Target, a lipid/polyisoprenoid-binding YceI-like domain-containing protein from Xanthomonadaceae: MCLESPQRFRSRTLPRFLALLFACLLPLSASAADRYRLDPVHTRVLFAVGHAGFSQALGTVSGSEGVLEFDPDDWRSACLDVVIPIAQLDLGDDKWNQATLARSLLDGQRHPQARFVSTGVEPLEAGHARVHGLLTLRGVSREVVLDVRLNALRRHPLPPFRRTAGFSATATLQRSDFGITAWQSVIGDRVELRIEAEAVRDDNARAPETGNDANAPATDNDAEAAADAALDPPPQPETHP

Starting minibinder, 65 residues: ADYDEVREVLKPYLNDKDLEQLKQIFAENPDASDYIEIDEDGNLRFSEDLPEGLNILYYLFGKRQ

Computed backbone of the complex, before any changes:
């Protein structure tokens, strides 16, 4: 008698409401995660890209800004959203800096910033994880994986004594994945990254803009893009008056 | 050194796409020859007052002398 009614009742009403409540609660479990703001003074990316098979050109990007939600006991809940100021890269030579930011390489005038938004975390061992995220570089978005270690999480020993997390990370990119293909005869495609970051606890920091990525772990990934950045012809100034 | 001279020195080391990049750089910098010399060993030398449009050639191919 009531078998058909329970099936209709069961299948259409409850699952939709439960799914909506579950979706609304996905960021909820992050109530144990604290919010951190990257310290742009102590966050740097080192990048290395091959030159003619003889050496690797080394450069840095400083000044990255971002927000991190992080629980050291639940890396899977972490979320990271970082802006990397590519236009501030430094290869130790003004001509090299300008050439790397040229239109055929990084095009720093049109794309002065890269962005990394985490999408998932793969915990490995205590204090160590692979962080997956979407890197947008020169207007192209690709998934990148960071190998991240937590070095310390404690009250900073210097004023204002804020709780601070320290991370080290490495990654490897192929610049051609971002459409940065000029000078492939001379500039290597493989770009190696080393990232060192400090994040200061900030209860007033806003959540990362990508709520879908609340489960994503957080690491600073400031120079992934800048490391891809090395070595392109500069953009030509307009030659007509 | 003009485009033809620079191309002859560099062409053994560049693919066709990068040779086209080299051609475009010289077309966009018609005074480039004033800033580039080829020494007796075939090395590219660049003036210190190099226009920005030539910086990539300095970075990729320049020698320390």
């Amino acid at each position: 008698m009531c078998l058909e009614s329970p099936q209709r009742f069961r299948s259409r009403t409850l699952p939709r409401f439960l799914a909506l409540l579950f979706a609304c609660l996905l960021p909820l479990s992050a109530s144990a995660a604290d919010r951190y703001r990257l310290d742009p003074v102590h966050t740097r990316v080192l990048f290395a890209v091959g030159h003619a098979g003889f050496s690797q050109a080394l450069g840095t990007v400083s000044g990255s800004e971002g927000v991190l939600e992080f629980d050291p006991d639940d890396w899977r809940s972490a979320c990271l959203d970082v802006v990397i100021p590519i236009a501030q890269l430094d290869l130790g030579d003004d001509k090299w800096n300008q050439a790397t930011l040229a239109r055929s390489l990084l095009d720093g005038q049109r794309h002065p910033q890269a962005r990394f938004v985490s999408t998932g975390v793969e915990p490995l061992e205590a204090g160590h994880a692979r962080v997956h995220g979407l890197l947008t570089l020169r207007g192209v978005s690709r998934e990148v994986v960071l190998d991240v270690r937590l070095n310390a999480l404690r009250r900073h020993p210097l004023p204002p004594f804020r709780r601070t997390a320290g991370f080290s990370a490495t990654a490897t990119l192929q610049r051609s994945d971002f459409g940065i293909t000029a000078w492939q005869s001379v500039i290597g495609d493989r770009v190696e990254l080393r990232i060192e970051a400090e994040a200061v606890r900030d209860d007033n920091a806003r959540a990362p803009e990508t709520g879908n990525d609340a489960n994503a772990p957080a690491t600073d990934n400031d120079a992934e893009a800048a490391a891809d950045a090395a070595l392109d012809p500069p953009p030509q100034p307009e030659t007509h008056p | 050194a003009d485009y033809d001279e620079v191309r002859e020195v560099l062409k053994p080391y560049l693919n066709d796409k990068d040779l086209e990049q080299l051609k475009q750089i010289f077309a966009e910098n018609p005074d480039a020859s004033d800033y580039i010399e080829i020494d007796e060993d075939g090395n590219l030398r660049f003036s210190e007052d190099l226009p920005e449009g030539l910086n990539i050639l300095y970075y990729l191919f320049g020698k320390r002398q």

The site includes a helical stretch of the target, from Lys95 to Ala99, and a loop from Thr181 to Ile187. The starting binder surrounds the loop's Trp183 with Leu14, with Asp18, Gln21 and Ile25 from helix 2, and with Ile56, Leu57, Leu60 and Phe61 from helix 3. Its Asn15 and Asp18 hydrogen-bond to the same loop, while Asn55, Tyr58 and Tyr59 face the target's helical stretch.

All structures here are computed, and every binding outcome is inferred from them rather than measured. Each variant is compared with the parent sequence, the best design up to that point.

## Variant 1

For this binder, Asn29→Phe/Glu48→Leu/Ile56→Thr is predicted to hinder binding. No reliable bound arrangement emerges. In the parent, Asn29 has no lasting target contact and Glu48 only grazes the target's Lys95, whereas Ile56 lies against the target's Ala99, Trp183, Pro233 and Pro234. Placing a smaller, polar threonine among these nonpolar groups is a plausible cost, although the other mutations may contribute. The parent is kept.

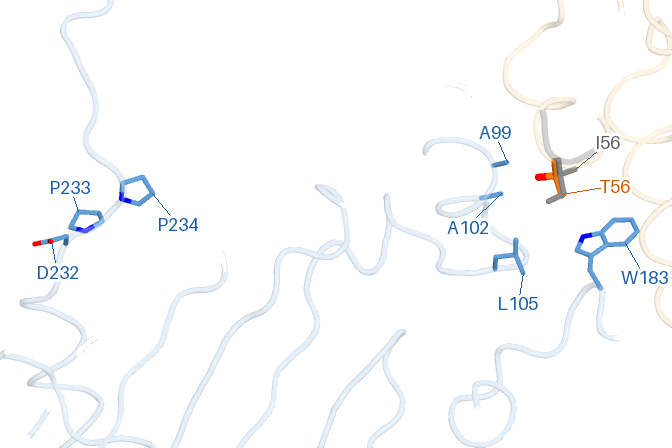
Ile56→Thr near target Ala99, Trp183, Pro233 and Pro234, with the old side chain in gray, the new one in orange and target residues in blue. Throughout, dashed lines are the polar contacts of just the one model drawn; some don't hold up in repeat predictions, and the text doesn't count them.

## Variant 2

If the binder is edited by Leu60→Phe, it is expected to bind less strongly. Leu60 contacts the target's Trp183, Val186 and Ile187, and its backbone hydrogen-bonds to the target's His51. Phenylalanine keeps the nonpolar contacts and reaches the target's Pro237, but the binder shifts and the hydrogen bond disappears. Binder Ile56 gains the target's Leu105, yet the ring seems poorly accommodated among its present neighbors. The mutation is dropped.

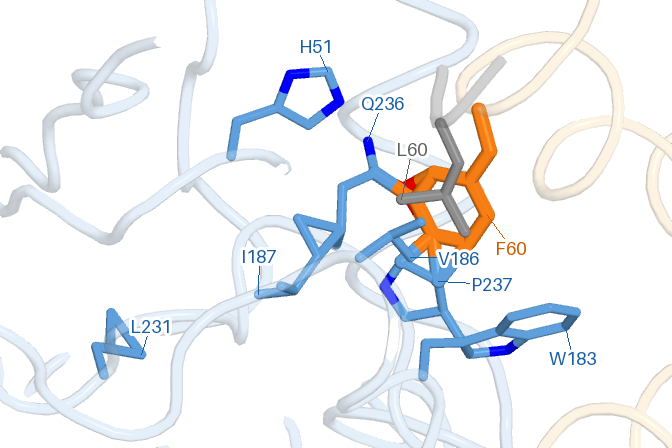
Leu60→Phe with target His51, Trp183, Val186, Ile187 and Pro237.

## Variant 3

Applied to this binder, Gln21→Leu is predicted to be beneficial. Gln21 rests on the target's Trp183 without a hydrogen bond. Leucine keeps that contact and extends to the target's Ala182 as the binder repositions. A compact hydrocarbon side chain probably suits this nonpolar surface better than an amide, which is costly to remove from water unless it finds a partner. Leu21 enters the parent sequence.

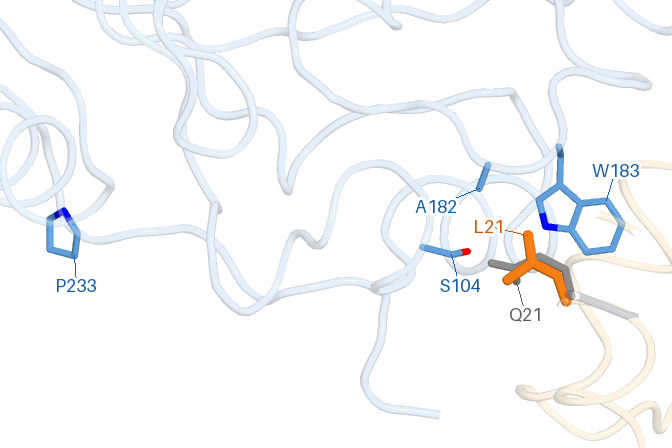
Gln21→Leu beside target Ala182 and Trp183.

## Variant 4

With Leu21→Tyr/Asn55→Gln, predicted binding goes down sharply. Tyr21 touches the same target residues as leucine, Ala182 and Trp183. The longer Gln55 still meets the target's Lys95 but lacks asparagine's hydrogen bond to target Gln98, and binder Glu52 also leaves Gln98. Either the looser hold on the target helix or the bulk at position 21 could be responsible. The parent stands.

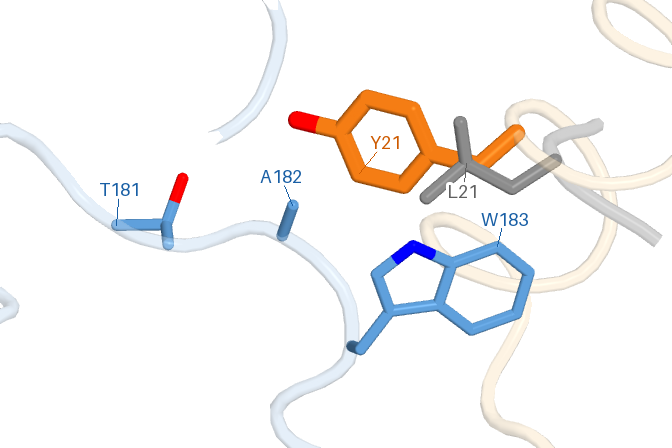
Leu21→Tyr beside target Thr181, Ala182 and Trp183.

## Variant 5

Upon Lys17→Gln/Leu50→Asp/Phe61→Tyr, the complex is predicted to form less readily. Gln17 preserves the hydrogen bond to the target's Thr181 and adds packing there. Asp50 replaces a marginal contact with a salt bridge to the target's Lys95, to which binder Asn55 now hydrogen-bonds. However, the binder moves, bringing its Arg64 near that like-charged lysine, and Tyr61 retains only Val186 of phenylalanine's target partners, losing Trp183. These costs may outweigh the new polar contacts, and none of the mutations is retained.

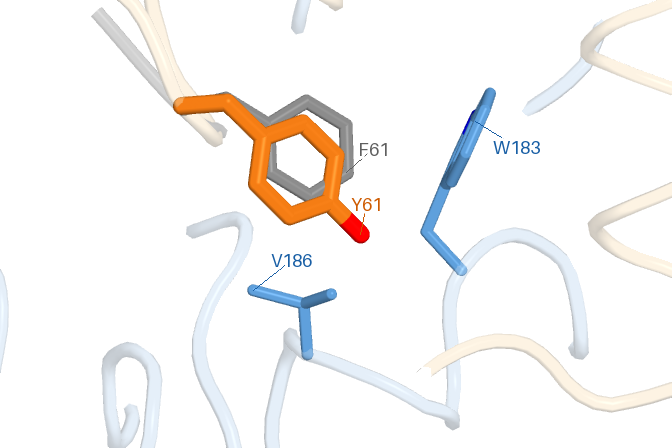
Phe61→Tyr with target Trp183 and Val186.

## Variant 6

Leu50→Lys/Glu52→Asp/Phe61→Leu is probably a neutral change, according to the prediction. Lys50 has no persistent partner, and Asp52 trades packing on the target's Gln98 for a salt bridge to its Lys95. Leu61 only brushes the target's Trp183 and Val186. In the shifted complex, binder Leu14 leaves Trp183 and binder Asn55 loses its bond to Gln98. The salt bridge may offset these losses, but the parent is not displaced.

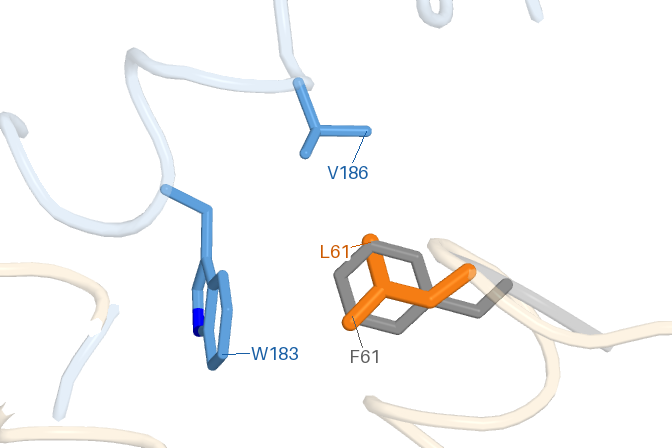
Phe61→Leu with target Trp183 and Val186.

## Variant 7

For the parent now carrying Leu21, Leu60→Phe is predicted to hinder binding. As in variant 2, the ring contacts the target's Trp183, Val186 and Ile187, while the binder shifts and loses the backbone hydrogen bond to the target's His51. The change at position 21 evidently does not relieve the problem, and Leu60 stays.

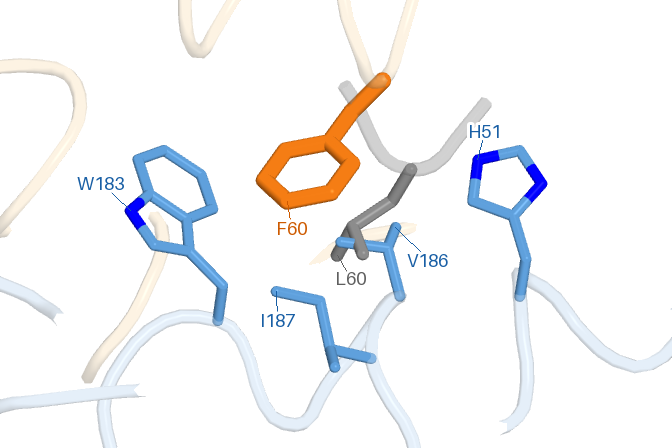
Leu60→Phe in the Leu21 background, with target His51, Trp183, Val186 and Ile187.

## Variant 8

If edited by Leu14→Glu/Leu50→Phe/Asn55→Tyr, the binder is expected to bind far less strongly. The model finds no dependable way to dock it, so explanations rest on the parent's contacts. Glu14 puts a charge where leucine covered the target's Trp183, and Tyr55 removes the amide that bonded to target Gln98. Phe50 adds bulk at a position that scarcely reached target Lys95. The effects cannot be separated, and the variant is discarded.

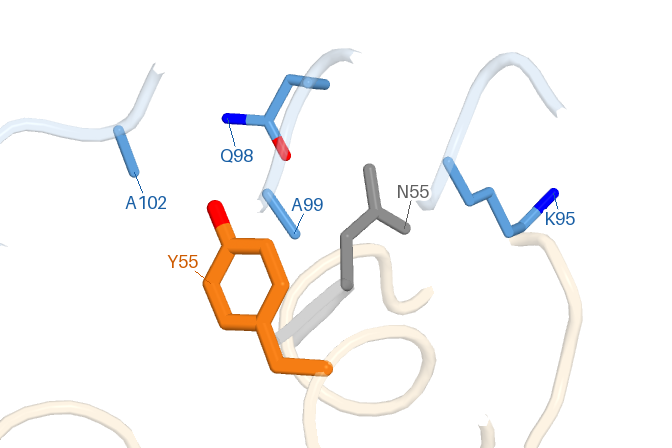
Asn55→Tyr, overlaid on the parent's pose, with target Lys95, Gln98, Ala99 and Ala102.

## Variant 9

Applied to the same parent, Glu52→Trp/Leu60→Tyr is predicted to be strongly detrimental. Trp52 simply inherits glutamate's contact with the target's Gln98. Tyr60 lies against the target's His51, Val186 and Ile187 but gives up both Trp183 and the backbone hydrogen bond. The binder shifts, and its Leu57 also leaves Trp183, so poorer coverage of that tryptophan is a likely contributor. The parent is unchanged.

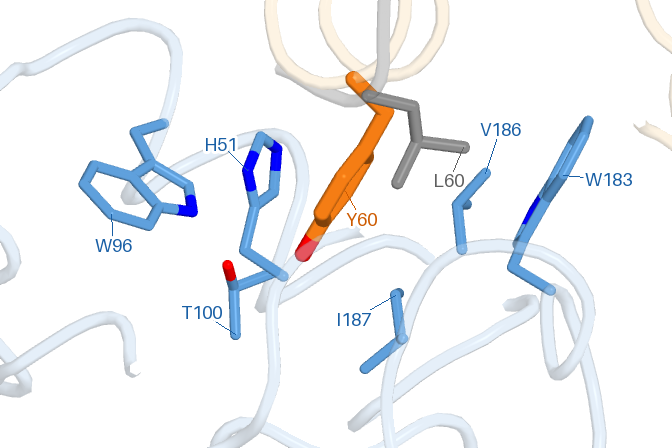
Leu60→Tyr with target His51, Trp96, Trp183, Val186 and Ile187.

## Variant 10

With Tyr59→Val/Leu60→His, predicted binding goes up. Tyr59 contacted the target's Trp96 and Ala99, while the smaller valine meets Lys95 and Trp96. His60 hydrogen-bonds to the target's His51, keeps Val186 and Ile187, and exchanges Trp183 for Trp96. As the binder resettles, its Asn55 gains packing on target Gln98 and its Leu57 leaves Trp183. Shrinking residue 59 may let a ring at 60 reach Trp96, although neither mutation is tested alone. Both are carried forward.

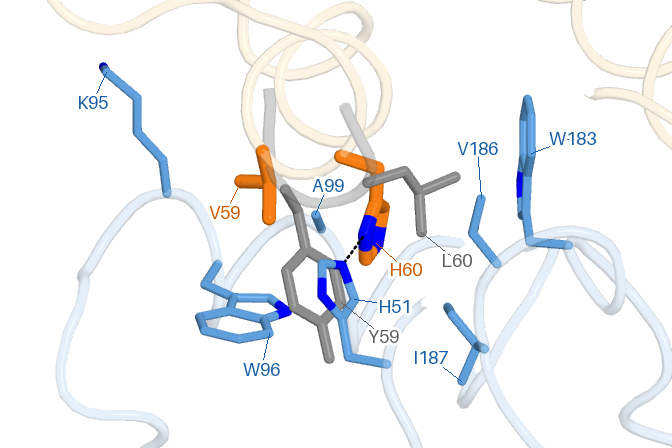
Tyr59→Val/Leu60→His with target His51, Lys95, Trp96, Trp183, Val186 and Ile187.

## Variant 11

Upon Asn55→Val, the modelled complex forms less readily. Valine keeps the packing against the target's Lys95 and Gln98 and adds Ala99, but it cannot hydrogen-bond to Gln98. Elsewhere, binder Leu57 regains the target's Trp183 and binder Leu50 loses Lys95. In this background, the added nonpolar contact apparently fails to repay the lost bond, and Asn55 remains.

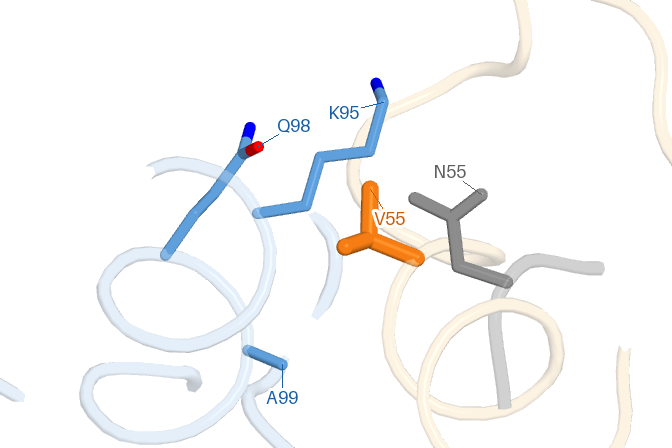
Asn55→Val with target Lys95, Gln98 and Ala99.

## Variant 12

Ala27→Glu/Asn55→Val/His60→Phe probably makes a better binder, as computed. Residue 27 has no stable target contact before or after, and Val55 again forfeits the hydrogen bond to the target's Gln98. Phe60 gives up the bond to target His51 but spans the target's Trp96, Trp183, Val186 and Ile187. Binder Leu57 returns to Trp183, Val59 gains target Ala99, and Leu50 loses target Lys95.

Because Val55 alone was unfavorable, the gain appears to need Phe60, Glu27 or both, with the contacts pointing toward Phe60. This phenylalanine was unfavorable beside Tyr59 in variants 2 and 7, where it did not reach Trp96, which suggests that it depends on a smaller neighbor. All three mutations join the parent sequence.

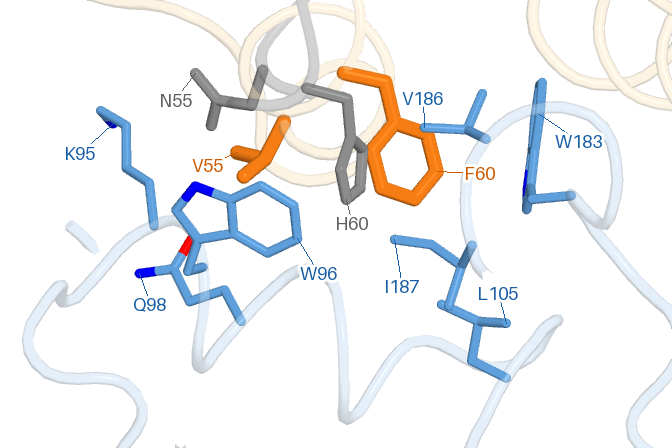
His60→Phe and Asn55→Val with target Lys95, Trp96, Gln98, Trp183, Val186 and Ile187.

## Variant 13

For this binder, Phe61→Tyr is predicted to hinder binding severely. The ring still contacts the target's Trp183 and Val186, but binder Leu14 and Leu57 both lose Trp183. The added hydroxyl finds no hydrogen-bond partner on the target and may disturb the nonpolar cluster around the tryptophan. This agrees with variant 5, which contained the same mutation. Phe61 is kept.

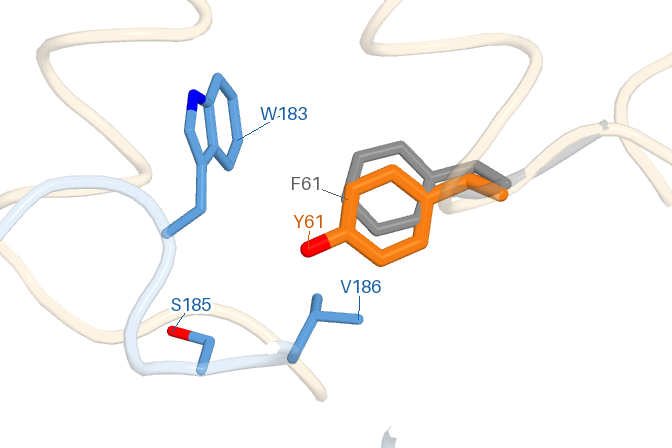
Phe61→Tyr with target Trp183, Ser185 and Val186.

## Variant 14

If Asn15→Asp is introduced, the binder is expected to bind less strongly. The backbone hydrogen bond to the target's Ser185 survives, but the side-chain bond is lost, and new bonds from binder Lys17 to target Thr181 and Gln184 do not compensate. Aspartate cannot donate a hydrogen bond as asparagine can, and it adds negative charge near binder Asp18; either could explain the result. The parent retains Asn15.

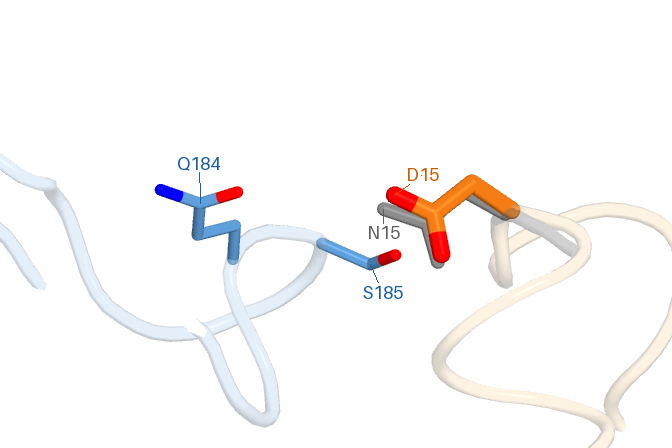
Asn15→Asp beside target Gln184 and Ser185.

## Variant 15

Applied to this parent, Leu14→Tyr/Asp18→Glu/Ile56→Val is predicted to be highly detrimental. Tyr14 leaves the target's Trp183 and only skims Ser185 and Val186. Asp18 bonded to the target backbone from Trp183 through Ser185, whereas the longer glutamate bonds only to Ser185. Val56 keeps the target's Ala99 and Trp183 but loses Leu105, which binder Phe60 picks up. Binder Asn15 also loses its bonds to Ser185, and Phe61 leaves Val186. The hold on the loop thus seems to unravel, though no single mutation can be blamed. The variant is set aside.

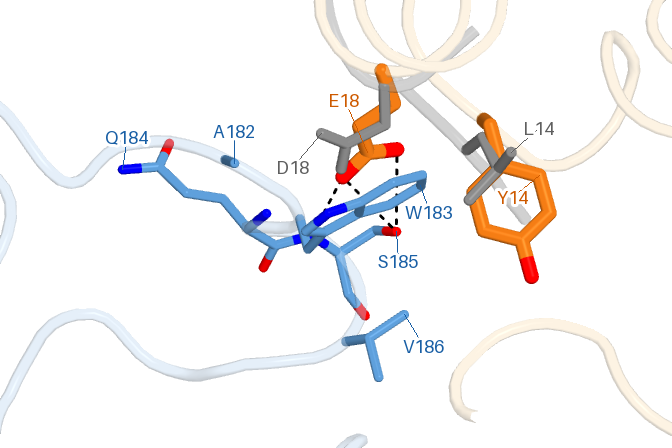
Asp18→Glu and Leu14→Tyr along the target loop from Ala182 to Val186.

## Variant 16

With Leu21→Gln/Val59→Phe, predicted binding falls steeply. Gln21 still touches the target's Ala182 and Trp183, but it reverses the favorable mutation of variant 3, suggesting that polarity matters more here than reach. Phe59 keeps the target's Trp96 and Ala99 while losing Lys95, and binder Phe60 no longer contacts Trp96. This fits the idea that a ring at 59 excludes its neighbor from that tryptophan. Neither mutation is adopted.

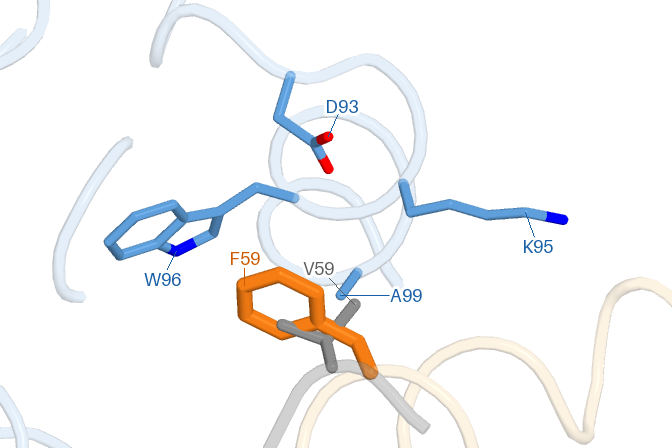
Val59→Phe with target Asp93, Lys95, Trp96 and Ala99.

## Final design and target preferences

The best design is variant 12, which differs from the start by Gln21→Leu/Ala27→Glu/Asn55→Val/Tyr59→Val/Leu60→Phe. It is predicted to bind far better than the starting binder, and its interface is modelled with confidence.

Final sequence: ADYDEVREVLKPYLNDKDLELLKQIFEENPDASDYIEIDEDGNLRFSEDLPEGLVILYVFFGKRQ

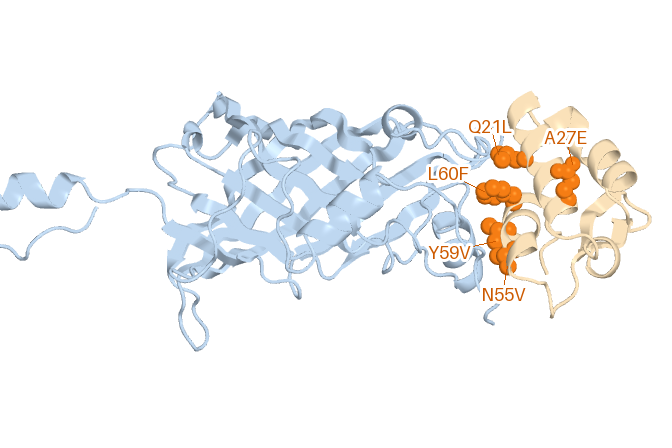
The final complex, with the target in pale blue, the binder in pale orange and side chains that differ from the start as orange spheres.

The predictions favor a largely nonpolar enclosure of the target's Trp183, built from binder Leu14, Leu21, Ile25, Ile56, Leu57, Phe60 and Phe61. Single mutations support leucine over glutamine at 21 and phenylalanine over tyrosine at 61. Beside this cluster, they favor short polar side chains: Asn15 bonds to the target's Ser185, and Asp18 to the backbone from Trp183 through Ser185, although the case for Asp18 rests on a combined variant.

Toward the target's Trp96, the favored pairing is a small nonpolar residue at binder position 59 and a ring at 60, with Val59 and Phe60 together linking the target's helix and loop. Binder Val55 and Tyr58 rest against the target's Lys95, and binder Glu28 forms a salt bridge with target Arg103, but none of these is shown to be beneficial on its own.

The predictions argue against rings at both 59 and 60, a hydroxyl on the ring at 61, and an acid at 15. With less certainty, they also disfavor replacing Leu14 with a charged or bulky residue, shortening Ile56, lengthening Asp18, or gaining contacts at the edge of the site at the expense of those around the target's Trp183.